A nanobody against Methanoregula acylphosphatase

The starting design is a 125-residue nanobody, modelled with its three CDR loops against a helix and a neighbouring strand of acylphosphatase from Methanoregula sp.

Target sequence: MMRATLVATGKVQGVGYRQFVSVCAHNHGLHGTVQNMPDGSVQIIAEGSLAALDEFARLVWAHGEPEILVDGMQITQGEATGEFKGFWVKW

Starting nanobody: QVQLVESGGGLVQAGGSLRLACIASGRTDSPYERAWFRQAPGKEREFVAAIGLLGANTYYGESVKGRFTISRDNAKNTVYLQMNRLKPEDTAVYFCAARRPGYRNLYLPESYEFWGQGTQVTVSS

Structure prediction before any mutation:
Amino acid sequence: MMRATLVATGKVQGVGYRQFVSVCAHNHGLHGTVQNMPDGSVQIIAEGSLAALDEFARLVWAHGEPEILVDGMQITQGEATGEFKGFWVKW
Amino acid sequence: QVQLVESGGGLVQAGGSLRLACIASGRTDSPYERAWFRQAPGKEREFVAAIGLLGANTYYGESVKGRFTISRDNAKNTVYLQMNRLKPEDTAVYFCAARRPGYRNLYLPESYEFWGQGTQVTVSS
């Protein structure tokens, strides 16, 4: 079990991005959170298998979503804590 | 505005091994999907291998499966190609390539935004 912390930049707040990320996480069996940050970025914390995280990291660029524009992503990897029991959108 | 620099090419006898490296610099605060392609004189550029953003998902051309291994070290912004049991037919210029994640076919050179200058690999019999 691994953890990825992703910080997405671009047109990512107020455009349905957190919901998009949540659907991707559920579809890949990932637990964690997604939330808007005060600086306009979106933070994603996801835990699961490395293979699922690798595919998830590609998908959350939201290619093909007309309202969402991800123009940068910072990813940090680490060991999972197991603290998450689902995937939740935080406000 | 990513710059890619290959290293590790050279002359090697058939059956030998080489390890190529591709270091990314410039705008490296975002991850990129990375790949290796090769081009022999008079031939089209051929897909060799690709690797996902976190290094778990790997993809290989049919002619290199089982002999070549792609890996990445994101702390160093570097992708590697370990080439074992080299054959004369592996002689080519090897290019590393990078792209933002997307739908486009990872096997096609036109899917890649940034390219290195290439490194020559020559395999003698």

CDR1 rests on target W61, M73 and I75, CDR2 gathers around target D54, and CDR3 reaches target R58, W61 and H63. Numbering is sequential along each chain, not by an antibody scheme, and residues belong to the nanobody unless marked as the target's. All structures and binding outcomes here are computed, and none has been measured. Each step makes swaps in the template, the best design so far, and is judged against it.

Would ordering P101Y give me a better binder than I have now?

Prediction: No, a far worse one. In CDR3, P101 lies against target W61, whereas the tyrosine variant cannot be placed reliably. The loop may need proline's compactness or rigidity.

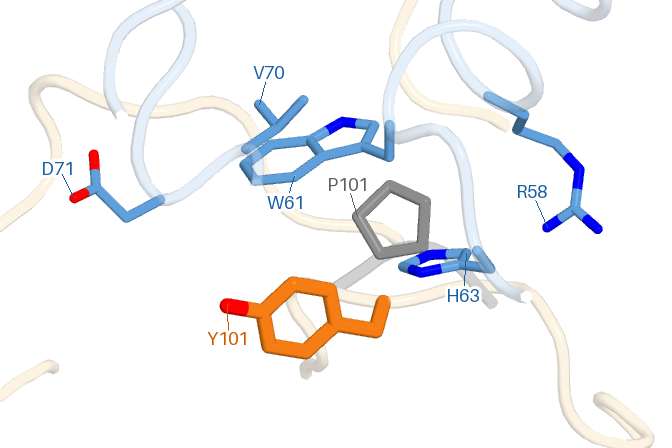
P101Y near target R58, W61 and H63, with the old side chain gray, the new one orange and target residues blue. These views use one predicted model apiece and draw its polar contacts as dashes; a bond that most other predictions lack is treated as absent in the text.

Which way does binding move with S30Q, P31V, L53H and G102H together?

Prediction: Downward. V31 loses proline's packing on target W61, M73 and I75, and H102 loses the backbone hydrogen bond to target R58. H53 packs on target I75 instead of A57. New bonds, including one from Q30 to the backbone of target D71, apparently fail to compensate, though no single swap can be blamed.

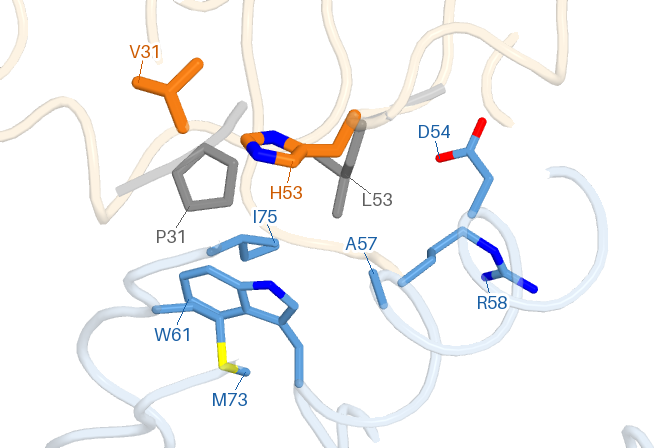
L53H and P31V near target D54, A57, W61, M73 and I75.

What's the verdict on combining E33Y, N57R, P101Y and Y103T?

Prediction: Unfavourable, with far weaker binding. The original residues touch target R58, D54, W61 and H63 respectively, and the variant has no dependable binding position. P101Y is very damaging alone, so this says little about the other swaps.

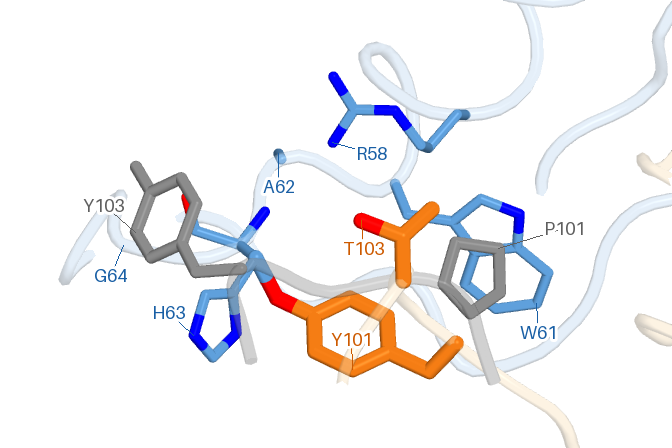
P101Y and Y103T beside target R58, W61 and H63.

Is G102E better, worse or the same as the template?

Prediction: Better. Glycine and glutamate both hydrogen-bond to target R58 through the backbone, so the contacts leave the gain unexplained. A negative charge near that arginine might help. G102E joins the template.

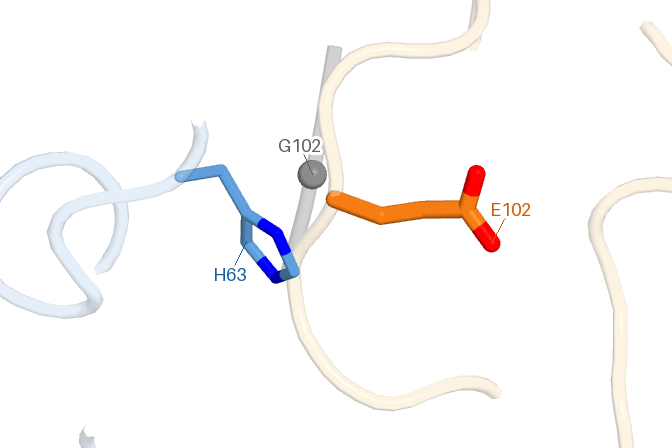
G102E beside target H63.

Would S30T give me a better binder?

Prediction: No, a roughly equivalent one. In the current template, S30 of CDR1 hydrogen-bonds to the backbone of target M73. Threonine exchanges that bond for packing on target W61, seemingly an even trade. S30 stays.

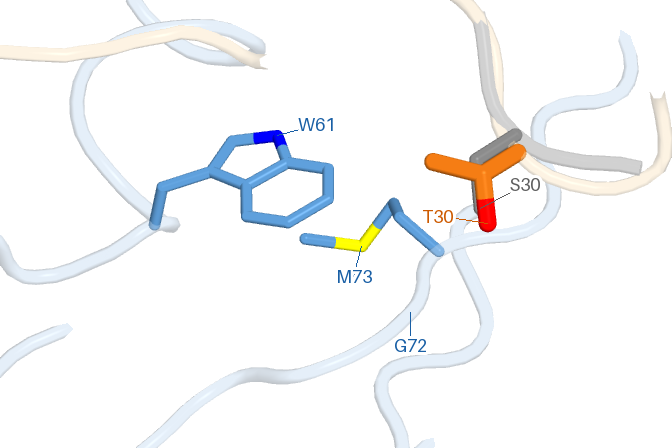
S30T near target W61, G72 and M73.

In which direction, if any, does G55Y shift binding?

Prediction: Sharply downward. The backbone of G55 bonds to target D54, and with tyrosine no convincing complex forms. This CDR2 turn probably needs glycine's backbone freedom or lacks room for a ring.

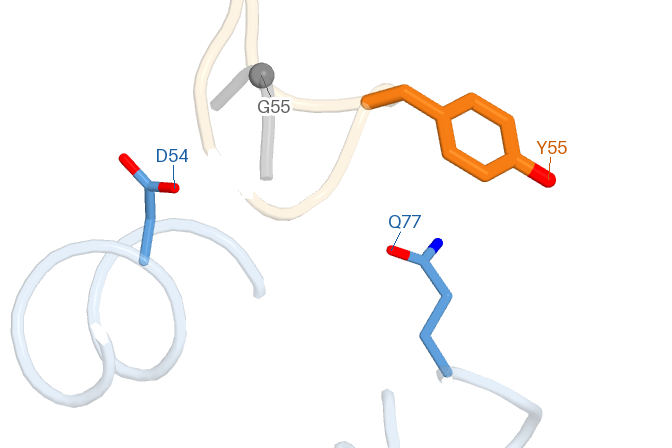
G55Y near target D54 and Q77.

What's the verdict on G52S?

Prediction: Unfavourable, with weaker binding. G52 in CDR2 only grazes target D54, and serine adds a hydrogen bond to it. However, N57 loses both its backbone bond and its packing there, suggesting that the new bond costs more than it brings.

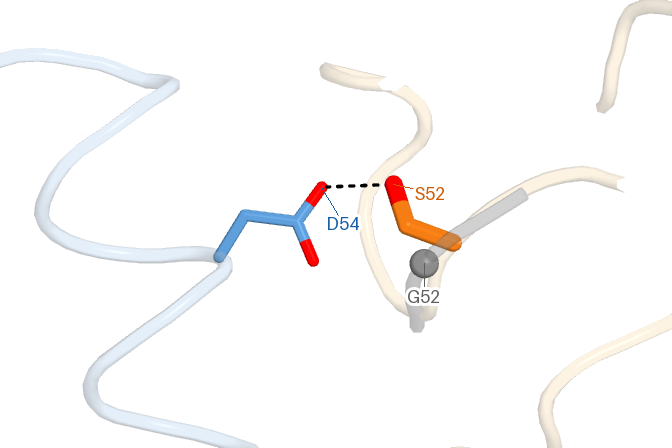
G52S beside target D54.

Is the combination of P31T, G52S, N57L and E102S better, worse or the same?

Prediction: Better. T31 keeps proline's packing on target I75 and adds hydrogen bonds to the backbones of target M73 and I75. Unlike proline, threonine offers a backbone NH and a hydroxyl, both suited to an exposed strand edge. S52 bonds to target D54, L57 nearly lets go of it, and S102 retains the backbone bond to target R58. Strand pairing is a plausible cause, but no swap is isolated. All four enter the template.

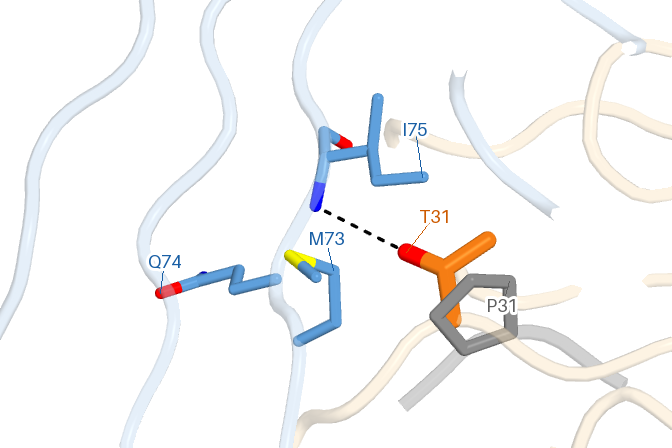
P31T alongside target M73, Q74 and I75.

Would ordering S30I improve on what I have now?

Prediction: No, it binds about as well. Isoleucine packs against target W61 and G72 but has no hydroxyl to keep serine's bond to the target M73 backbone. P101 also loses contact with target R58. The changes appear to cancel, and the template stands.

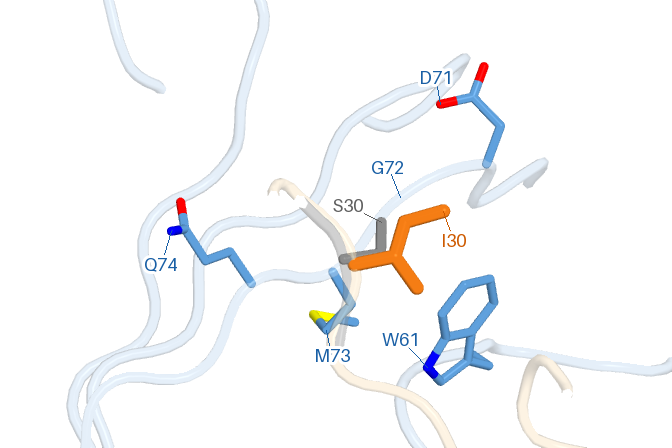
S30I near target W61, G72 and M73.

Which way does binding go with L53I?

Prediction: Steeply downward. Like leucine, isoleucine at this CDR2 position contacts target D54, A57 and R58. In CDR1, though, S30 and T31 lose their hydrogen bonds to the target strand, while T31 gains packing on target M73. Branching closer to the backbone may nudge the neighbouring loop out of alignment.

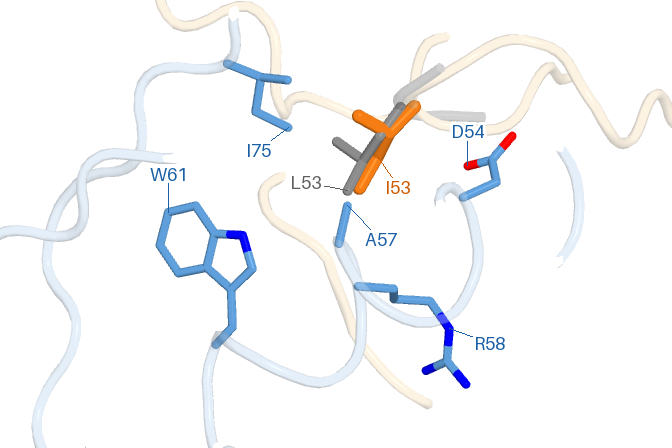
L53I among target D54, A57, R58, W61 and I75.

What's the verdict on S30T in the present template?

Prediction: Favourable, as binding improves. This time threonine keeps serine's bond to the target M73 backbone while adding packing on target W61. Neighbouring T31 may now hold the loop where hydroxyl and methyl can both contribute. T30 is carried forward.

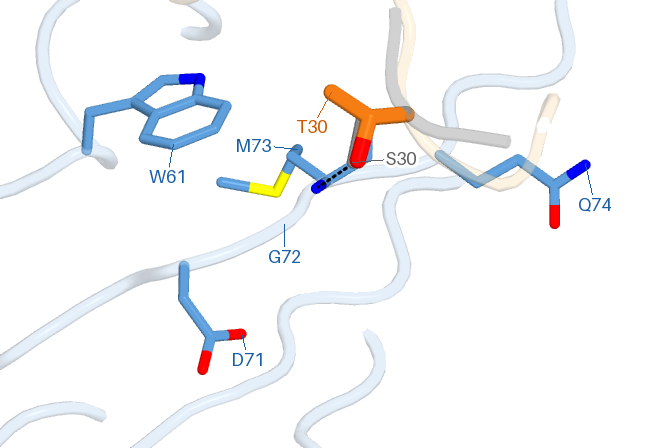
S30T near target W61, M73 and Q74.

Is P101W better, worse or the same for binding?

Prediction: Much worse. Tryptophan still lies against target R58 and W61, but packs on target H63 where proline makes a backbone bond. The E33 salt bridge to target R58 and the L53 backbone bond to target D54 also disappear. The large ring probably disturbs the wider fit, even though R99 no longer sits near the like charge of target R58.

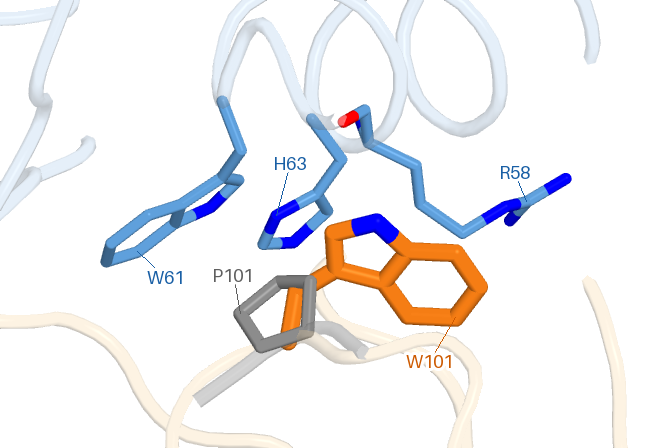
P101W beside target R58, W61 and H63.

Would T30Y, L53R, A56S and Y103F together give me a better binder?

Prediction: No, a far worse one. In the template, T30 touches target W61 and M73, L53 and A56 sit on the target helix, and Y103 meets target H63. The variant's placement is too uncertain to trace the damage to one swap.

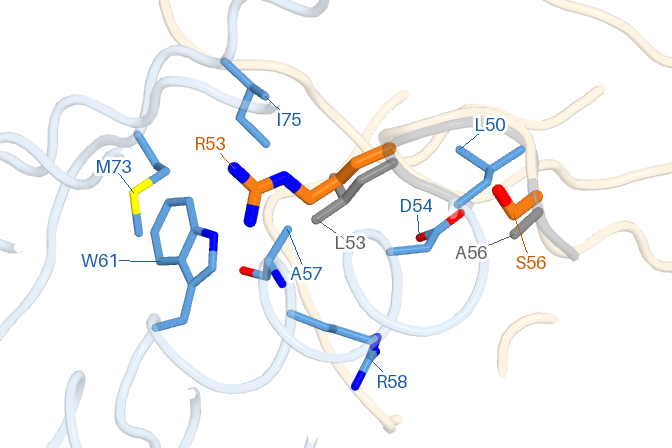
A56S and L53R, laid onto the template's pose, near target L50, D54, A57 and R58.

In which direction, if any, does S52Y move binding?

Prediction: Downward. Tyrosine gives up serine's hydrogen bond to target D54 and leans on target R58. L57 gains contacts with target D54, and L53 with target I75, but a small hydrogen-bond donor seems to suit this template better.

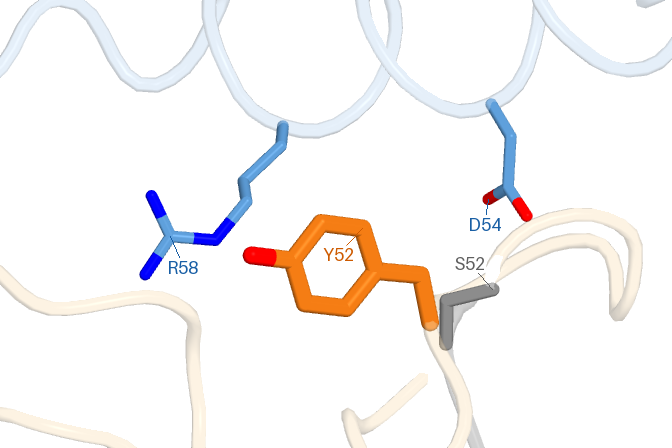
S52Y near target D54 and R58.

What's the verdict on L54V?

Prediction: Strongly unfavourable. L54 in CDR2 nestles between helix and strand, against target L50, L53, D54, I75 and Q77. Valine keeps these partners and adds a backbone bond to target Q77, while D29 loses its backbone pairing with target Q74. The contacts hardly explain so large a drop, but the shorter side chain may fill the hollow less well.

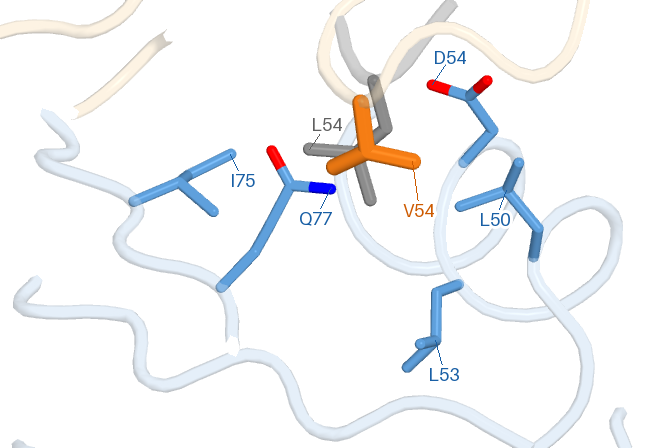
L54V among target L50, L53, D54, I75 and Q77.

Is L53R alone better, worse or the same as the template?

Prediction: Far worse. Leucine rests on target A57 and R58, with a backbone bond to target D54, whereas the arginine variant finds no reliable fit. Its length and its positive charge beside target R58 are likely obstacles.

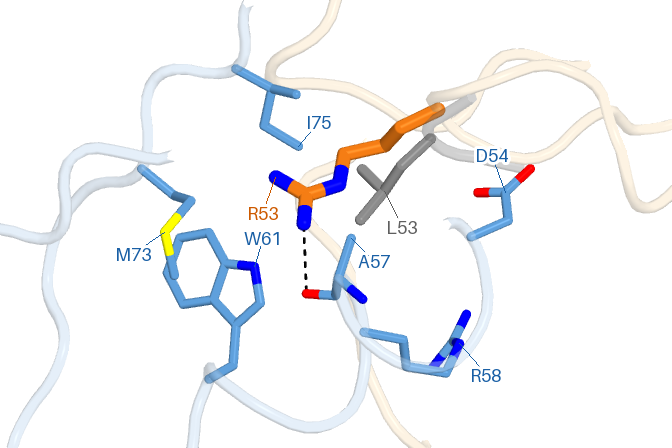
L53R near target D54, A57 and R58.

The best design overall carries S30T, P31T, G52S, N57L and G102S. It is predicted to bind far better than the starting nanobody, with a confidently modelled interface.

Final nanobody: QVQLVESGGGLVQAGGSLRLACIASGRTDTTYERAWFRQAPGKEREFVAAISLLGALTYYGESVKGRFTISRDNAKNTVYLQMNRLKPEDTAVYFCAARRPSYRNLYLPESYEFWGQGTQVTVSS

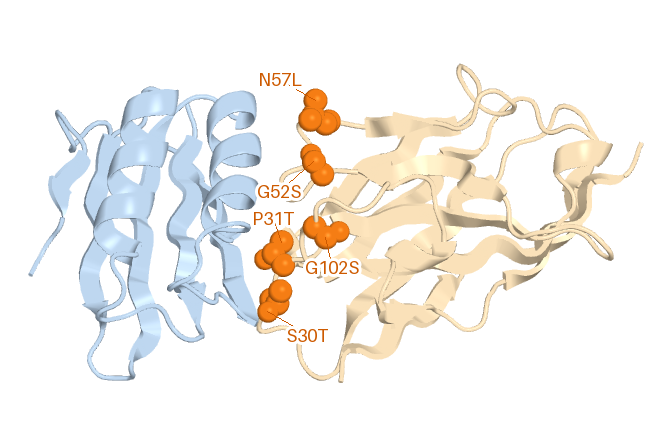
The whole final complex, with the target pale blue, the nanobody pale orange and side chains that differ from the start as orange spheres.

The predictions favour a binder that holds both the target's strand and its helix. In CDR1, threonines at 30 and 31 combine hydrogen bonds to the strand backbone with packing on target W61 and I75. In CDR2, the preference is for leucines at 53 and 54 and glycine at 55, in a loop whose backbone bonds to target D54. Serine suits position 52 in the company of the swaps it arrives with, though not alone. In CDR3, proline is favoured at 101 against target R58 and W61, while position 102 bonds to target R58 through its backbone and accepts glutamate or serine.

The predictions argue against bulky aromatics at 52, 55 and 101, arginine at 53, and even the mild-looking isoleucine at 53 or valine at 54. They also favour checking the whole interface after each swap, since a new contact can come at the expense of hydrogen bonds elsewhere.